A methionine on one of the target's strands, with another methionine on either side of it, marks this binding site. Beside these strands lie helices bearing aromatic and basic side chains, and loops with several aspartates. The target is a DUF1993 domain-containing protein from Penicillium, and the binder is an 80-residue helical minibinder.

Target sequence: MTTPYTFHTGSVKIAHNLLQTLSHILHKASSSNHQPPTDNGASPTTQPDTTTLLNARLIHDMFPLSDQIRLATQYTEFIVARTTDRDPLTYSAPTTFAQAHEMIDAVVSAAAAADPDTVNRQADVVKMSMLGRDSMAEMRTAEYVHLALLPNLYFHVTTAYGILRKEGVKLEKWDYYAGFVADLNQARESASAKAA

Starting binder: MSEFVRYIARVIEEVDEEMERNPNKRVFDLAEERVEDLFEKIRAAARREGLTDRDIDELMIVAERVNALLDRIEKKLRRA

Co-folded model of the target and the binder:
Amino acid sequence: MTTPYTFHTGSVKIAHNLLQTLSHILHKASSSNHQPPTDNGASPTTQPDTTTLLNARLIHDMFPLSDQIRLATQYTEFIVARTTDRDPLTYSAPTTFAQAHEMIDAVVSAAAAADPDTVNRQADVVKMSMLGRDSMAEMRTAEYVHLALLPNLYFHVTTAYGILRKEGVKLEKWDYYAGFVADLNQARESASAKAA
Amino acid sequence: MSEFVRYIARVIEEVDEEMERNPNKRVFDLAEERVEDLFEKIRAAARREGLTDRDIDELMIVAERVNALLDRIEKKLRRA
Repeated sequence: MTTPYTFHTGSVKIAHNLLQTLSHILHKASSSNHQPPTDNGASPTTQPDTTTLLNARLIHDMFPLSDQIRLATQYTEFIVARTTDRDPLTYSAPTTFAQAHEMIDAVVSAAAAADPDTVNRQADVVKMSMLGRDSMAEMRTAEYVHLALLPNLYFHVTTAYGILRKEGVKLEKWDYYAGFVADLNQARESASAKAA
Repeated sequence: MSEFVRYIARVIEEVDEEMERNPNKRVFDLAEERVEDLFEKIRAAARREGLTDRDIDELMIVAERVNALLDRIEKKLRRA
């Protein structure tokens, strides 16, 4: 029998999986590509310049990758904090990929630790919520999560993916699903490790 | 927009500090009025023309911080 779909399944678990995707694509971005160019004998530039990546943008008036990472982690934190009735932490833009992974890991751990029953009880709690420009209204938490927090989270993870792709990181569409498939692959990897 | 964010953060700090220093119903009632004022300031900021995506994201972040302050105030009012 499968576990029934709940608010936790459609909120905190989605956010958890999106940040796992973000971690995955950042790991791919920082992996060495060993295609050394041969020009005048200088050291190859095949190693990723993660500082350059963190400052890269899709276009001049959109946030750089460092802020896309900050906001993806921040909106995940807002989802977890709102659904577990606690004060949210605030995150600053990372200046290194190590810092970025530390931030992501912290929020992924918080999402994983969120008690599903607690999250589900918050679904109908009404609080003042900002949907966007000119839209502040009292909303149920589930409405706010689905109308504002998750759309922002998807936006920032997708934009981070796009920046990395624009900068030449080898990402395929399937990399965007990495966090969502991880639970299934983790179960399969555990079964395979036992059989080996 | 960064000055506005710092202003909101400073007001939140001031309200929290006053509630810790003088934990009584009158102070908590005044804190609720400060929250209402903060939400009105955020609403007004959100109506300004020329907002970038960055500005909107920052406004949503500060609105969540004001909600968190309101939660703390309401918990104190229940205990008072």

All structures and binding effects here are inferred by computation, and none has been measured. Each variant changes the running best, which at first is the starting binder.

## R43L and A68K

Binder Arg43 rests on target Met136, and binder Ala68 on target Asp87. Where does the variant with R43L and A68K stand relative to the running best?

It is predicted to fall far behind, and is dropped. No reliable bound arrangement emerges, so there are no contacts to explain the loss or assign it to either change.

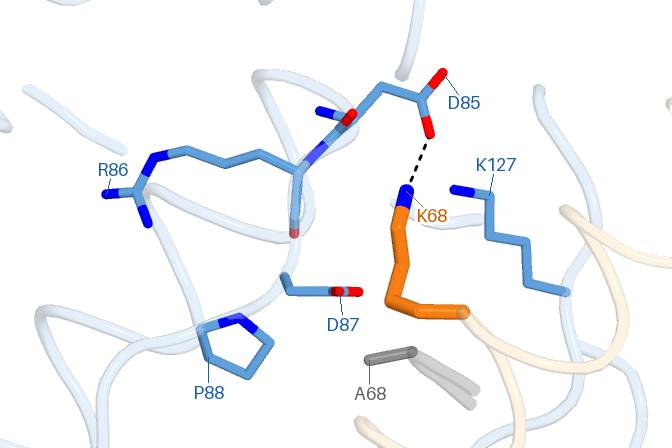
A68K near target Asp85, Asp87 and Lys127, with the old side chain gray, the new one orange and target residues blue. Throughout, dashed lines are the polar contacts of just the one model drawn; only those that persist from model to model count as bonds in the text.

## L51V

Leu51, in a binder loop, only grazes target Arg133. What happens to binding with L51V?

Predicted binding rises sharply, and this becomes the running best. The Val51 backbone hydrogen-bonds to Arg133, binder Asp53 forms a salt bridge with that arginine, and binder Ile56 meets target Gly132. The shorter side chain may help the two loops settle together.

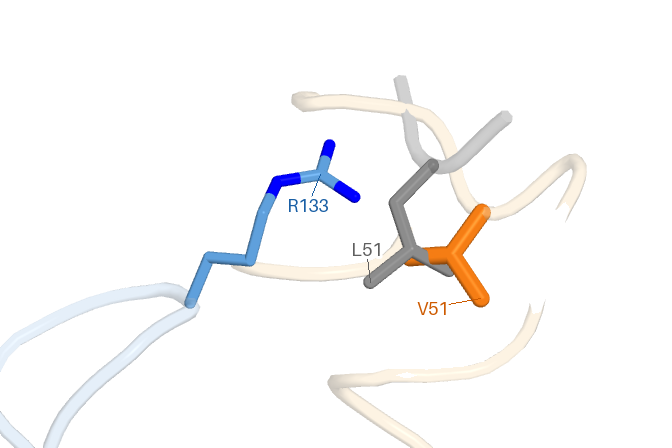
L51V beside target Arg133.

## S2E and R43K

Binder Ser2, in the first helix, has no lasting target contact, while Arg43 lies against target Met136 and hydrogen-bonds to its backbone. Briefly, what do S2E and R43K do to binding?

They have little predicted effect and are not kept. Neither new residue holds a target contact, and binder Asp53 loses its bridge to target Arg133. These exposed polar links may individually be worth little.

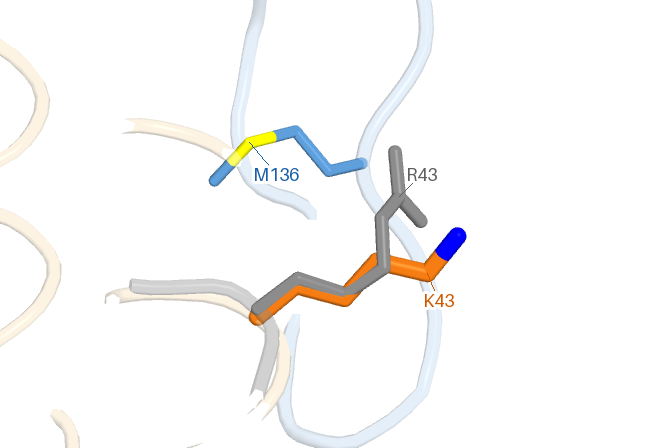
R43K beside target Met136.

## A63L

Ala63, in the binder's third helix, sits against target Met130. Does A63L leave binding unchanged?

Yes, predicted binding is about the same, so alanine stays. Leucine spreads across target Met128, Ser129 and Met130, but binder Ile56 leaves Met130 and binder Glu58 loses its salt bridge to target Arg70. The added packing is perhaps offset by these losses.

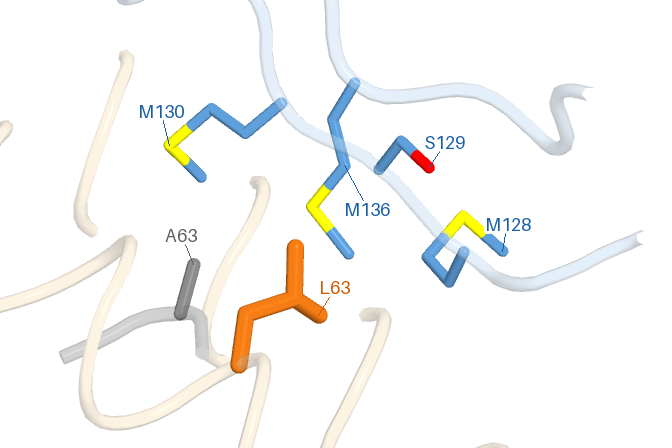
A63L with target Met128, Ser129, Met130 and Met136.

## E58P

Glu58, in the third helix, pairs with target Arg70. Would E58P disrupt binding?

Yes, the predicted disruption is severe, and the change is discarded. No dependable complex is obtained. The salt bridge was lost harmlessly with A63L, so the likelier cause is proline itself, which lacks the backbone NH needed within a helix.

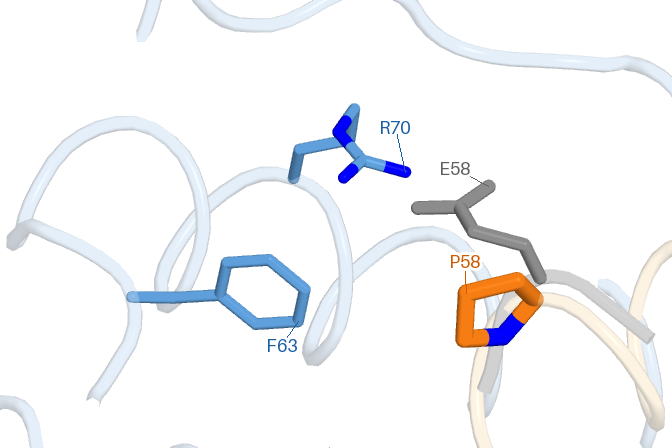
E58P near target Phe63 and Arg70.

## I56K and N67L

Binder Ile56 lies against target Met130, Gly132 and Arg133, while binder Asn67 just brushes target Arg82, Lys127 and Met128. What would you predict for target engagement with I56K and N67L?

Engagement is expected to weaken, and neither is kept. Leu67 touches Met128, but Lys56 finds no stable partner, and binder residues 42, 43 and 51 lose contacts with target Met136 or Arg133. Lysine may suit a methionine and arginine surface poorly, though the two changes cannot be separated.

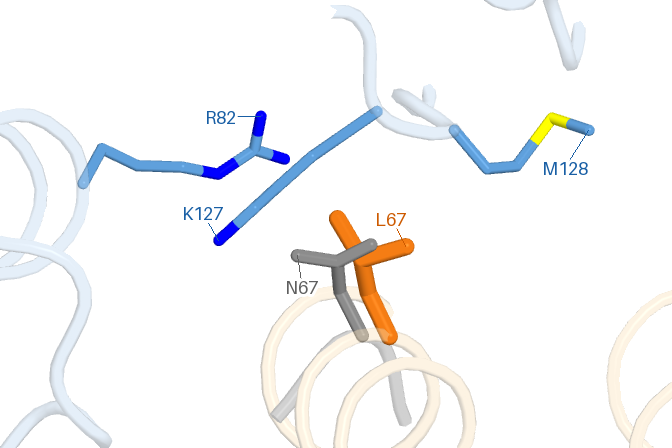
N67L with target Arg82, Lys127 and Met128.

## D71N

Binder Asp71 forms a salt bridge with target Lys127 and sits close to target Asp85. Where does D71N stand against the running best?

It is predicted to move ahead, and joins L51V in the running best. Asn71 hydrogen-bonds to Lys127. The neutral amide probably keeps a useful link to the lysine while relieving repulsion from Asp85.

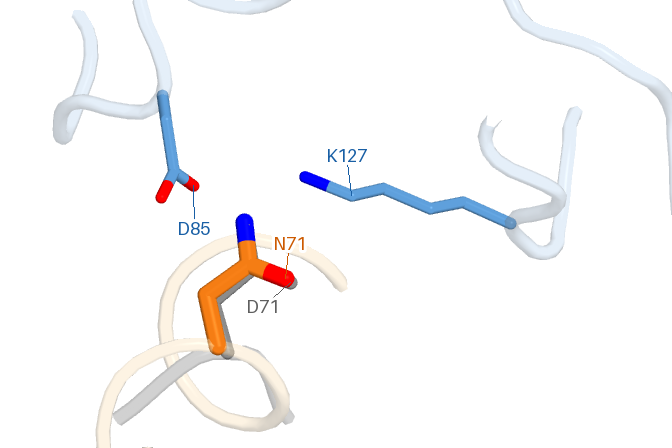
D71N with target Asp85 and Lys127.

## E64Y

Binder Glu64 lies against target Phe78 and Tyr144, hydrogen-bonds to that tyrosine and pairs with target Arg82. What happens to binding with E64Y?

Predicted binding drops steeply, so glutamate stays. Tyr64 touches target Phe78, Arg82 and Pro88 and makes backbone hydrogen bonds to the first two, but the salt bridge and the Tyr144 bond are gone. Binder Asn71 also switches from target Lys127 to Asp85. A compact carboxylate seems to serve the arginine and tyrosine together in a way the ring cannot.

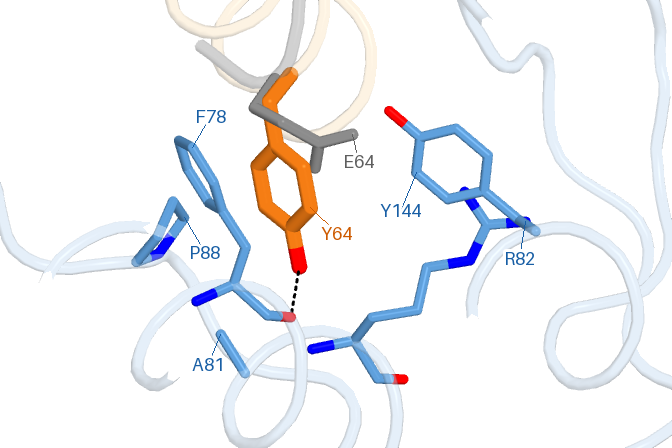
E64Y among target Phe78, Arg82, Pro88 and Tyr144.

## I42F and R72K

Ile42, in the binder's second helix, contacts target Met136, and binder Arg72 leans on target Asp87 in a salt bridge. In short, how do I42F and R72K affect binding?

They greatly impair predicted binding and are rejected. Lys72 keeps the bridge, but Phe42 has no persistent contact and the binder shifts, moving its Phe39 from target Met128 and Met136 onto Met130. The larger ring may upset this packing, though R72K could contribute.

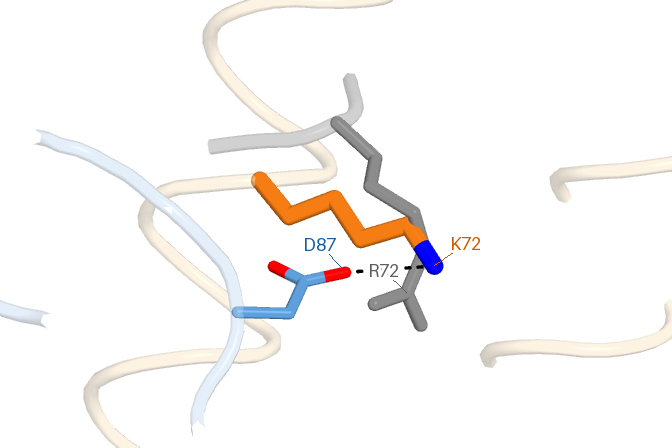
R72K beside target Asp87.

## I61Y and K75R

Binder Ile61 nestles against target Gln74 and Phe78, while binder Lys75 scarcely reaches target Asp85. Do I61Y and K75R leave binding unchanged?

No, predicted binding falls a long way, and both are dropped. Tyr61 keeps Phe78 and hydrogen-bonds to target Thr90, and Arg75 pairs with Asp85. However, the Gln74 contact disappears, as do binder links to target Phe63, Arg70 and Met130. Tyrosine's bulk may displace the third helix, but neither change is tested alone.

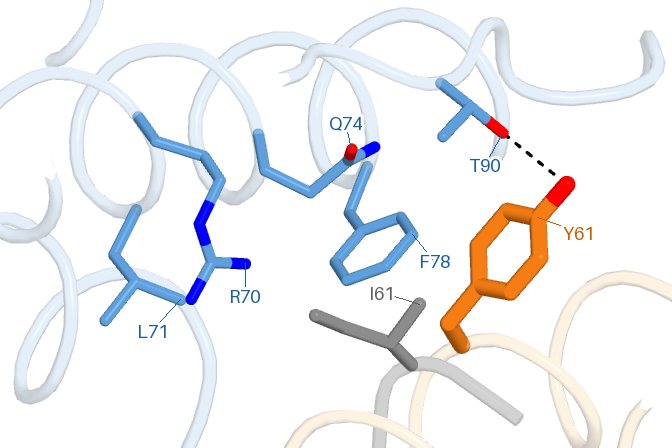
I61Y with target Gln74, Phe78 and Thr90.

## V51H and N67E

Binder Val51 touches target Arg133 and bonds to it through the backbone, while binder Asn67 skims target Arg82, Lys127 and Met128. Would V51H and N67E disrupt binding?

No, modelled binding looks undisturbed, and the running best stands. His51 and binder Ile56 lose their target contacts, although the backbone of binder Arg48 picks up Arg133. Glu67 lies along Lys127 and hydrogen-bonds to the Met128 backbone. A gain at one position may mask a loss at the other.

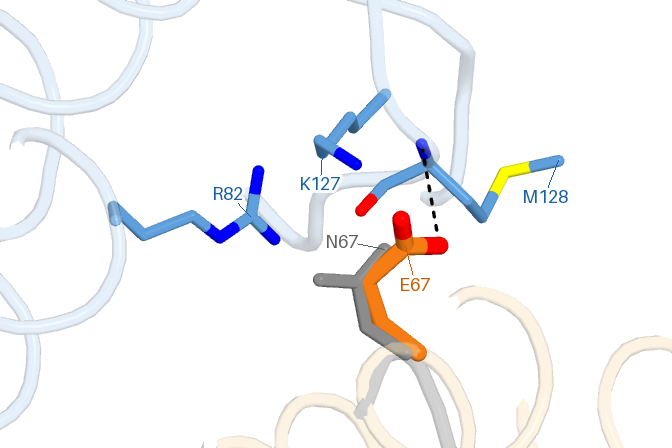
N67E with target Arg82, Lys127 and Met128.

## R43F and A46Y

In the second helix, binder Arg43 contacts target Met136 and its backbone, and binder Ala46 touches target Arg133. What should R43F and A46Y do to engagement?

Weaker engagement is predicted, and the pair is set aside. Phe43 covers target Met130, Ser135 and Met136, and Tyr46 reaches target Met130 and Gly132. The hydrogen bonds from binder residues 43 and 51 vanish, and binder Ile42 moves from Met136 to Met130. Two rings together may crowd this surface.

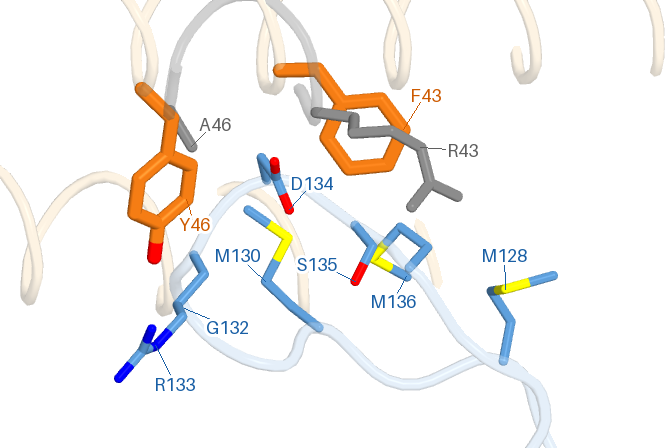
R43F and A46Y against target Met130, Gly132, Arg133, Ser135 and Met136.

## A46W

Binder Ala46 rests on target Arg133. Where does A46W stand relative to the running best?

It is predicted to be level, and is not adopted. Trp46 contacts target Gly132, and binder Asp57 gains a hydrogen bond to target His156, while binder Arg43 and Val51 lose theirs. One large ring evidently can be accommodated, so bulk at 46 alone is unlikely to explain the previous result.

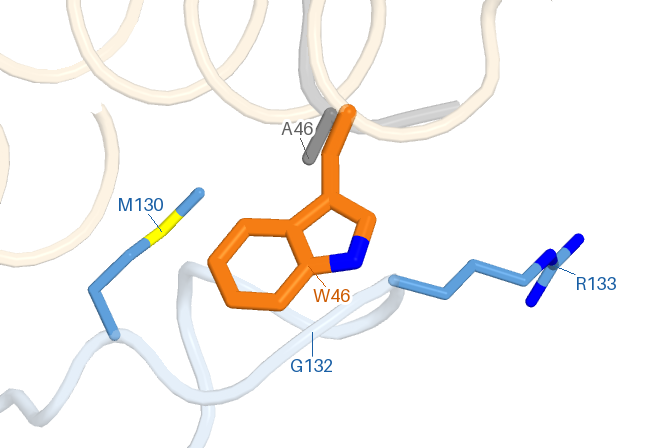
A46W with target Met130, Gly132 and Arg133.

## V11T and N71S

Val11, in the binder's first helix, makes no regular target contact, and binder Asn71 hydrogen-bonds to target Lys127. What happens to binding with V11T and N71S?

Predicted binding goes down sharply, and neither change survives. Ser71 still bonds to Lys127, Thr11 stays clear of the target, and binder Asp57 leaves target Phe63. These contacts hardly explain so large a loss. Threonine might destabilize the binder's fold, or serine might replace the amide poorly.

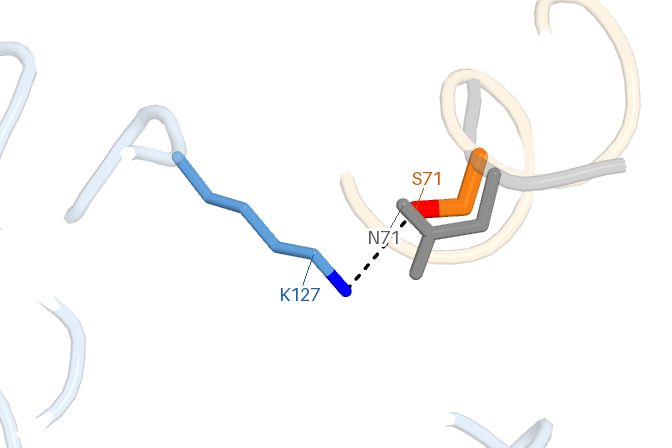
N71S beside target Lys127.

## R54P and N67Q

Arg54, near the start of the binder's third helix, lies on target Phe63, and binder Asn67 lightly touches target Arg82, Lys127 and Met128. Briefly, what do R54P and N67Q mean for binding?

They improve predicted binding, and both are kept. Pro54 retains Phe63, although binder Asp57 loses it. Gln67 lies along Lys127 and hydrogen-bonds to the Met128 backbone. Proline often suits a helix's first turn, and glutamine reaches farther than asparagine. Either could be responsible, and Glu67 made the same contacts in a variant with no net gain.

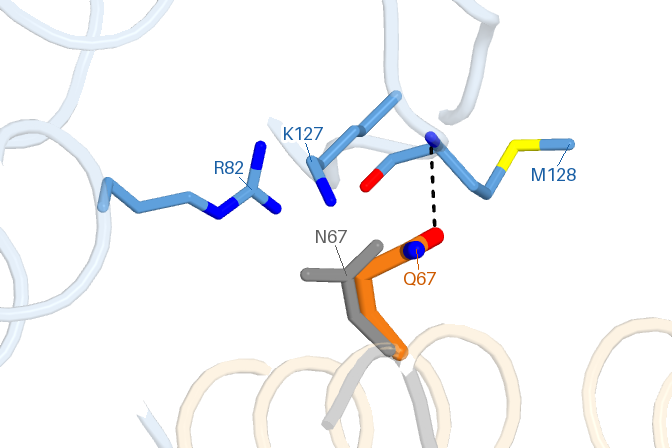
N67Q with target Arg82, Lys127 and Met128.

## What the target wants

The best design carries L51V, R54P, N67Q and D71N. It is predicted to bind far better than the starting binder, with a confidently modelled interface.

Final binder: MSEFVRYIARVIEEVDEEMERNPNKRVFDLAEERVEDLFEKIRAAARREGVTDPDIDELMIVAERVQALLNRIEKKLRRA

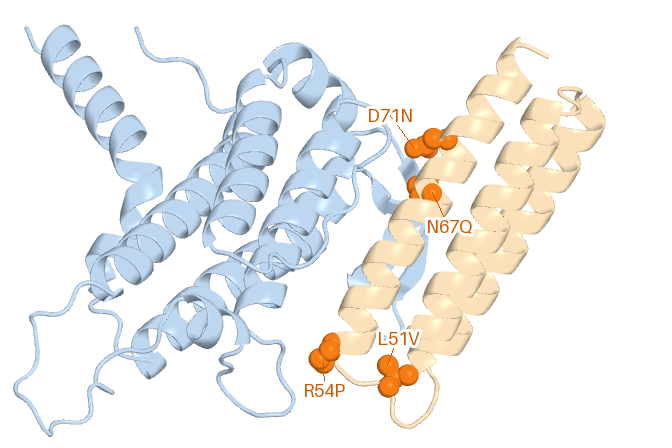
The final complex, with the target pale blue, the binder pale orange and side chains that differ from the start as orange spheres.

The predictions favor a nonpolar cover for target Met128, Met130 and Met136, supplied by binder Phe39, Ile42, Ile56, Leu59, Met60 and Ala63. Binder Ile61 adds an aliphatic fit against target Gln74 and Phe78. At binder position 51, valine is preferred to leucine beside target Arg133, though no single contact with that arginine appears indispensable.

Among polar positions, they favor binder Glu64 facing target Arg82 and Tyr144, and neutral Asn71 between target Lys127 and Asp85. Binder Glu58 and Arg72 complement target Arg70 and Asp87. Binder Pro54 and Gln67 are supported as a pair.

The predictions argue against proline within the helix at binder position 58 and tyrosine at 64. Variants with aromatic rings at 42, 43 or 61, or lysine at 56 or 68, also fare worse, though each carries a second change. Extra bulk at 46 or 63 is tolerated but brings no predicted benefit.